Scientist: The target is an XVIPCD domain-containing protein from Xanthomonadaceae.

Target sequence: MPGREHPLFEQAMRGLDKLGPEAGGYRNDDEKERIAGALALSAQESTPPLKEIHDVVASKVNGNLFAVWTNPGNNMDMMHTNVDKAQAVNQPLPDSLARLDVAAQNNAQQQDQDQQQAQNRNASAARMA

Starting antibody Fv, each chain numbered sequentially: VH: EVQLVESGGGLVQPGGSLRLSCAASGFFLEIFTNHWVRQAPGKGLEWVSAIENLDDTTYYADSVKGRFTISRDNSKNTLYLQMNSLRAEDTAVYYCARSTFRSSGGSNLLLVWGQGTLVTVSS VL: DIQMTQSPSSLSASVGDRVTITCQASQDISNYLNWYQQKPGKAPKLLIYDADNLQTGVPSRFSGSGSGTDFTFTISSLQPEDIATYYCQQGLEYPVTFGQGTKVEIK

Colleague: All structures and binding changes here are computed, and none is confirmed by measurement.

Scientist: What do heavy isoleucine 31 to valine, phenylalanine 32 to leucine and serine 103 to leucine do to binding?

Colleague: Impair it badly, by prediction, leaving no reliable pose. In CDR-H1, Ile31 originally rests on target Phe66 and His80, and Phe32 on target Met78. Shrinking both may loosen that hydrophobic fit.

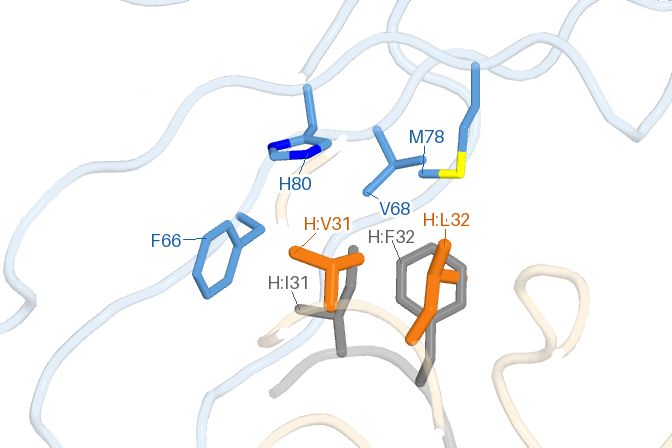
Heavy isoleucine 31 to valine and phenylalanine 32 to leucine near target Phe66, Met78 and His80, with old side chains gray, new ones orange and target residues blue. Dashes in these pictures mark polar contacts in a single prediction; the text counts only contacts that most of the models share.

Scientist: Does heavy serine 103 to isoleucine alone help or hurt?

Colleague: Neither, in the model. This CDR-H3 serine grazes target Asp55 and Val57. Isoleucine packs against Asp55, but a hydrocarbon probably gains little beside a carboxylate. The start remains the running best.

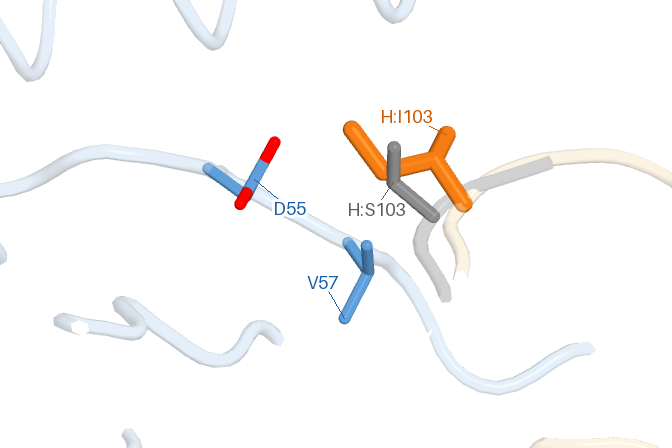
Heavy serine 103 to isoleucine near target Asp55 and Val57.

Scientist: With heavy leucine 29 to isoleucine, threonine 33 to aspartate and threonine 100 to glutamate, is affinity lost or gained?

Colleague: A gain is predicted, making this the running best. None of the original residues holds a steady contact. The longer Glu100 hydrogen-bonds to target Asn75, which may explain the gain, though Ile29 and Asp33 could contribute indirectly.

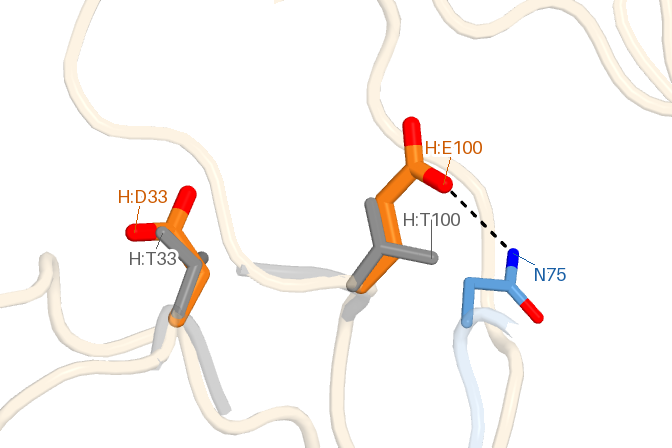
Heavy threonine 100 to glutamate and threonine 33 to aspartate, with target Asn75.

Scientist: Would heavy arginine 98 to phenylalanine, phenylalanine 101 to histidine and leucine 111 to valine tighten or loosen the grip?

Colleague: Loosen it greatly, the prediction says, with no dependable pose. Phe101 lies against target Asp55, Val57, Val68 and Met78, and Leu111 against Asn75 and Met76, while Arg98 only brushes Asn75. A more polar ring and a shorter branch may cover this largely greasy surface poorly.

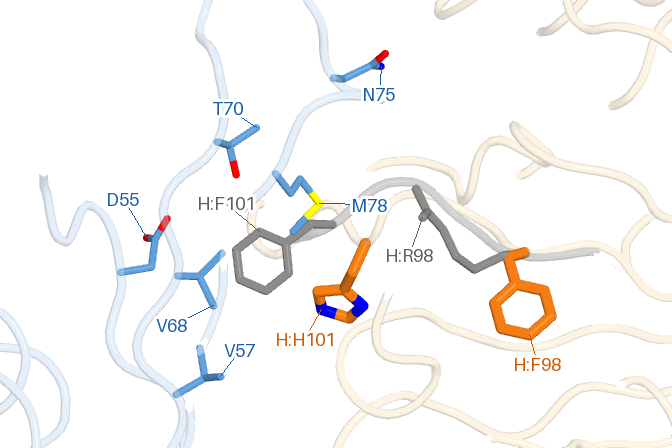
Heavy phenylalanine 101 to histidine and arginine 98 to phenylalanine, overlaid on the earlier pose near target Val68, Asn75 and Met78.

Scientist: Briefly, how does binding respond to heavy glutamate 30 to leucine, phenylalanine 32 to valine and phenylalanine 101 to arginine?

Colleague: It is predicted to fall sharply, and the placement becomes uncertain. Leucine cannot make Glu30's hydrogen bonds to target Ser59, Asn62 and Asn64, and both rings on target Met78 disappear. Any of these could be responsible.

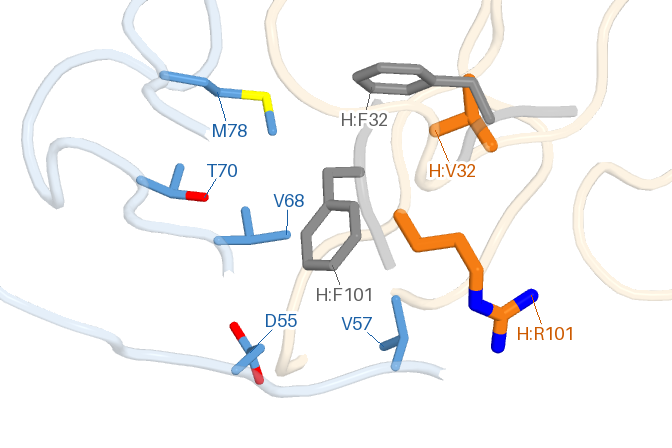
Heavy phenylalanine 101 to arginine and phenylalanine 32 to valine, overlaid on the earlier pose near target Val68 and Met78.

Scientist: Does heavy isoleucine 31 to tyrosine help or hurt?

Colleague: It hurts the computed binding severely, and this mutation alone removes any trustworthy pose. The space Ile31 fills against target Phe66 and His80 probably cannot take a bulky ring.

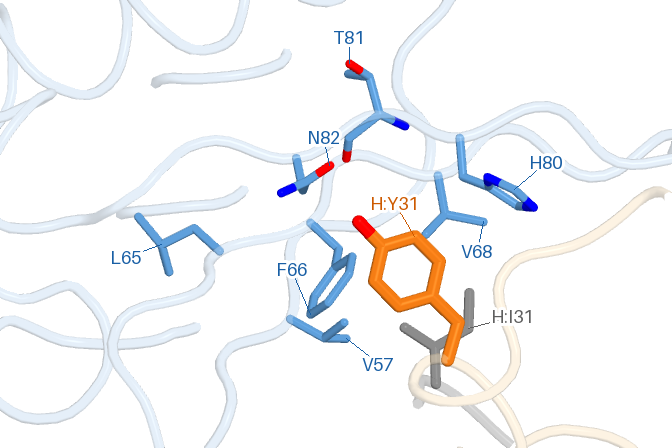
Heavy isoleucine 31 to tyrosine, overlaid on the earlier pose near target Phe66 and His80.

Scientist: Does heavy phenylalanine 28 to histidine lose or gain affinity?

Colleague: It gains predicted affinity and becomes the running best. Histidine keeps the packing on target Phe66 and His80 and the backbone hydrogen bond to His80. It trades contact with target Thr81 for packing and a hydrogen bond with Asn82, so a polar ring seems to suit this spot.

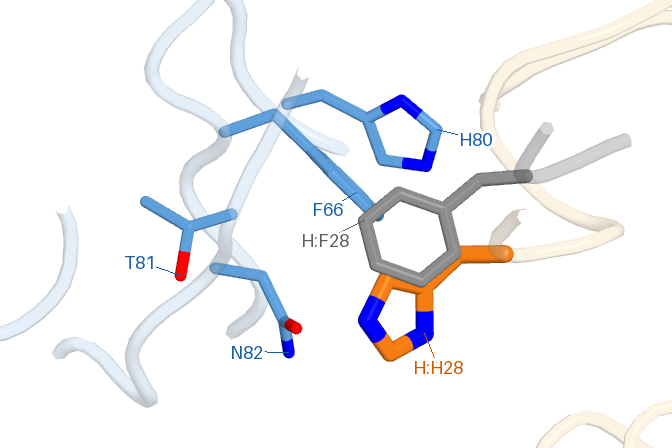
Heavy phenylalanine 28 to histidine near target Phe66, His80, Thr81 and Asn82.

Scientist: Would heavy histidine 28 to aspartate, phenylalanine 32 to proline and serine 103 to proline tighten or loosen the grip?

Colleague: Loosen it markedly, as modelled. Asp28 keeps target His80 but loses Phe66 and Asn82, and heavy Glu30 loses its bond to target Asn64. Pro32 still meets target Met78, and Pro103 packs on Asp55. New contacts from heavy Phe27, Ile31 and Arg98 suggest shifted loops, but do not compensate.

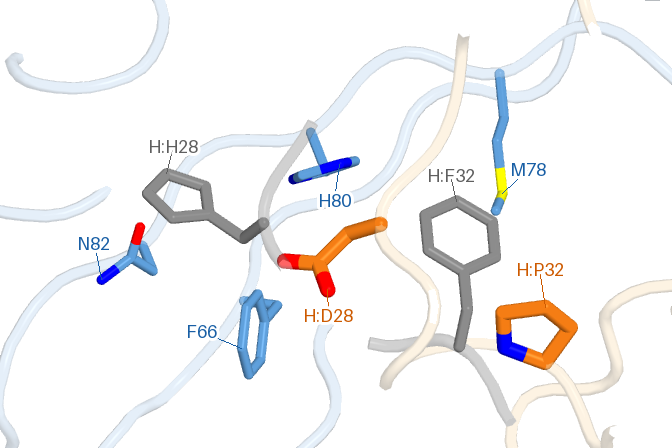
Heavy histidine 28 to aspartate and phenylalanine 32 to proline near target Phe66, Met78, His80 and Asn82.

Scientist: What happens to binding with heavy histidine 28 to tyrosine, glutamate 100 to methionine and leucine 109 to isoleucine?

Colleague: It is expected to weaken. Tyr28 still bonds to target Asn82 but loses the backbone bond to His80. In the running best, Glu100 and Leu109 both lean on target Met76, whereas Met100 only skims Asn75 and Ile109 has no steady partner. Either loss might matter.

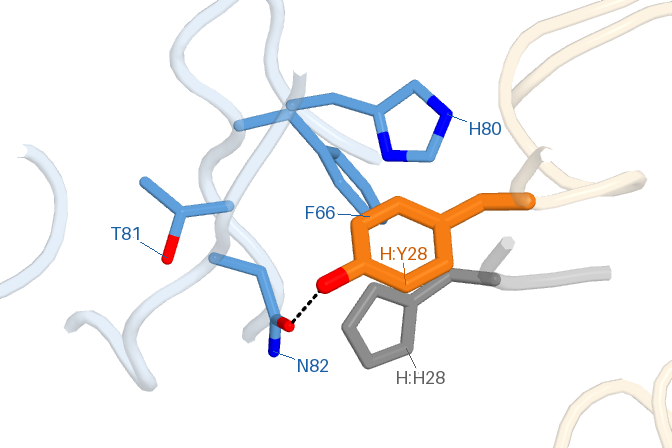
Heavy histidine 28 to tyrosine near target Phe66, His80 and Asn82.

Scientist: Do heavy phenylalanine 27 to proline and phenylalanine 32 to threonine, with light tyrosine 49 to phenylalanine, help or hurt?

Colleague: They hurt greatly in the prediction, with no credible pose. Heavy Phe27 hardly reaches target His80, but proline could distort the loop. Threonine removes the ring on target Met78, and light framework position 49, against target Met76, loses its hydroxyl. Their effects cannot be separated.

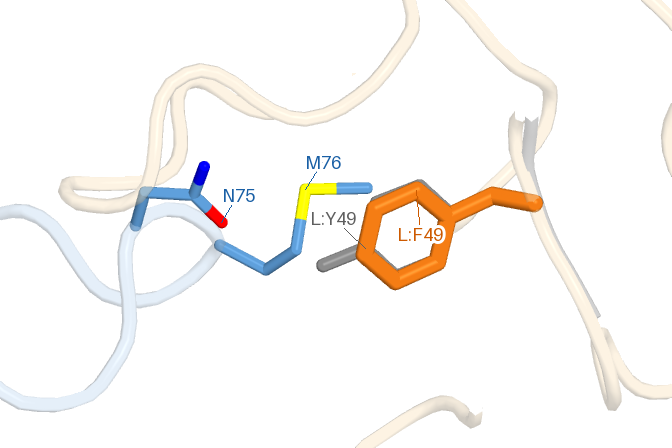
Light tyrosine 49 to phenylalanine, overlaid on the earlier pose near target Asn75 and Met76.

Scientist: Is affinity lost or gained with heavy aspartate 55 to glycine, phenylalanine 101 to tyrosine and leucine 109 to isoleucine?

Colleague: Gained, by prediction, so all three enter the running best. Tyr101 preserves the packing on target Val68 and Met78 and adds a hydrogen bond to target Asp55. That plausibly offsets the salt bridge to target Lys60 that glycine forfeits in CDR-H2, though no variant isolates it. Here Ile109 keeps leucine's contact with target Met76.

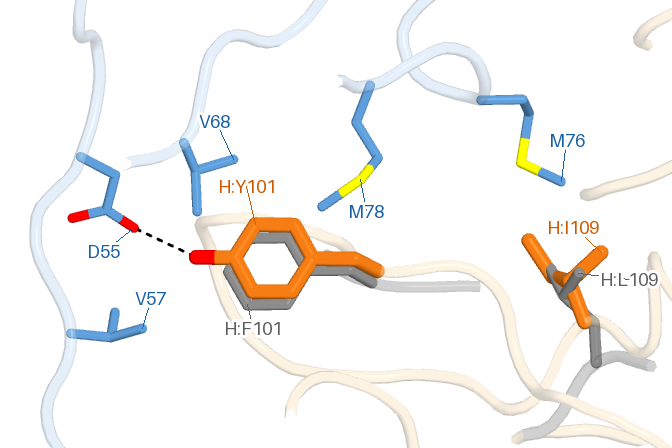
Heavy phenylalanine 101 to tyrosine and leucine 109 to isoleucine near target Asp55, Val68, Met76 and Met78.

Scientist: Would heavy phenylalanine 32 to leucine, tyrosine 101 to arginine and serine 103 to glycine tighten or loosen the grip?

Colleague: Loosen it, in the model. Leu32 retains target Met78 but loses His80, and neither Arg101 nor Gly103 makes a lasting contact. Heavy Arg102 picks up target Thr70, Asn75 and Met78, apparently too little to replace the tyrosine. Light Thr56 also loses its hydrogen bond to target Asn74.

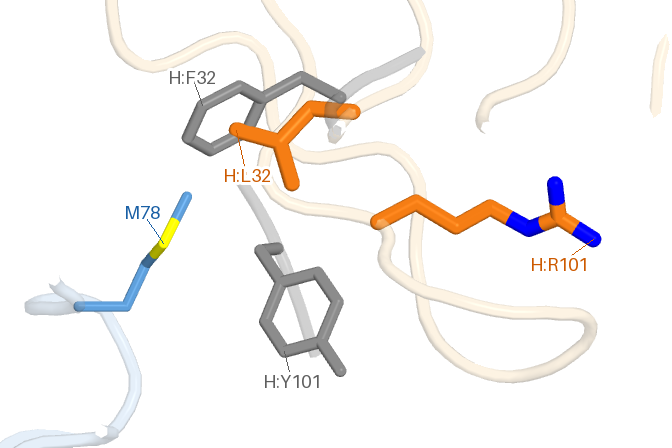
Heavy tyrosine 101 to arginine and phenylalanine 32 to leucine near target Met78, with the old binder overlaid on the new pose.

Scientist: And binding with heavy phenylalanine 27 to aspartate and leucine 111 to tryptophan, plus light tyrosine 49 to arginine?

Colleague: Predicted to be far weaker, with no convincing pose. Heavy Leu111 and light Tyr49 both press on target Met76, where added bulk and charge may fit badly. Losing the heavy Phe27 ring could also unsettle CDR-H1.

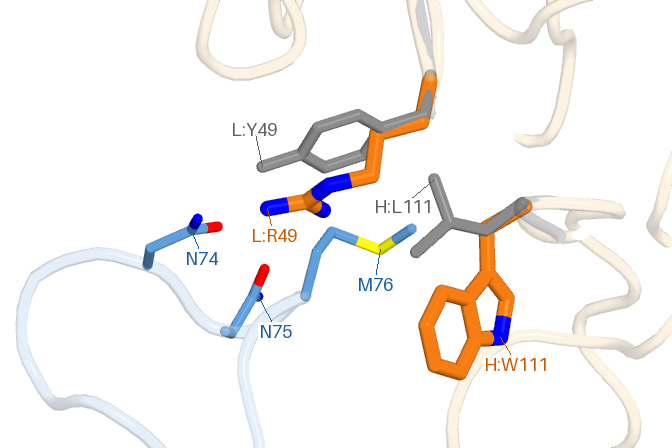
Light tyrosine 49 to arginine and heavy leucine 111 to tryptophan, overlaid on the earlier pose near target Met76.

Scientist: Do heavy glutamate 100 to leucine and tyrosine 101 to arginine, with light threonine 56 to isoleucine, help or hurt?

Colleague: They hurt predicted binding heavily, and the pose is unresolved. Leucine replaces a glutamate resting on target Met76, arginine removes the ring on Val68 and Met78, and isoleucine cannot make threonine's bond to Asn74. The losses may compound.

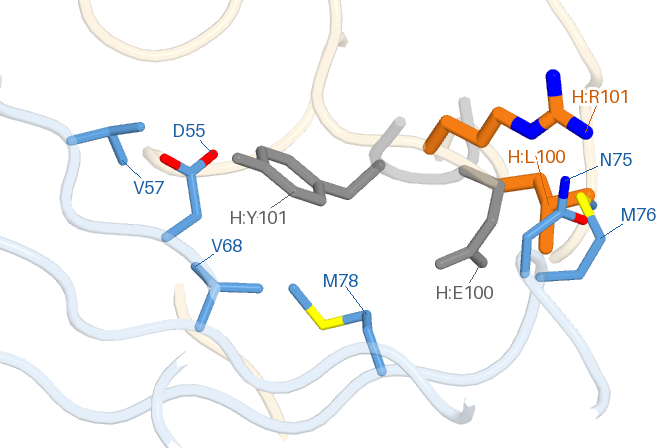
Heavy tyrosine 101 to arginine and glutamate 100 to leucine, overlaid on the earlier pose near target Val68, Met76 and Met78.

Scientist: Which design is best overall?

Colleague: The one carrying heavy His28, Ile29, Asp33, Gly55, Glu100, Tyr101 and Ile109. It is predicted to bind far better than the start, with a confidently modelled interface.

Final sequence: VH: EVQLVESGGGLVQPGGSLRLSCAASGFHIEIFDNHWVRQAPGKGLEWVSAIENLGDTTYYADSVKGRFTISRDNSKNTLYLQMNSLRAEDTAVYYCARSEYRSSGGSNILLVWGQGTLVTVSS VL: DIQMTQSPSSLSASVGDRVTITCQASQDISNYLNWYQQKPGKAPKLLIYDADNLQTGVPSRFSGSGSGTDFTFTISSLQPEDIATYYCQQGLEYPVTFGQGTKVEIK

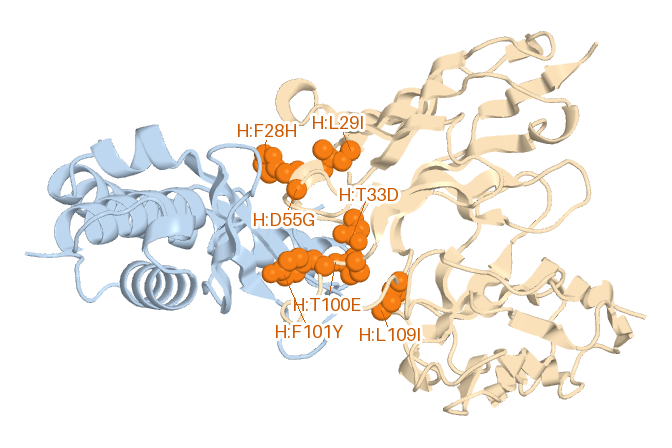
The final complex, target pale blue and binder pale orange, with side chains that differ from the start as orange spheres.

Scientist: What does this target want from a binder?

Colleague: The predictions favor close hydrophobic packing edged with hydrogen bonds. Heavy Ile31, Phe32 and Leu54 cover the strands around target Val57, Phe66, Met78 and His80. Rings with polar groups suit heavy 28 and 101, where histidine reaches target Asn82 and tyrosine reaches target Asp55. Heavy Glu30 bonds to target Ser59, Asn62 and Asn64, and light Thr56 to target Asn74. Heavy Glu100, Ile109 and Leu111 join light Tyr49 around target Met76.

They disfavor tyrosine at heavy 31 most clearly. On evidence from combined mutations only, they also argue against shrinking heavy Phe32, putting arginine at heavy 101, or crowding target Met76 with bulk and positive charge.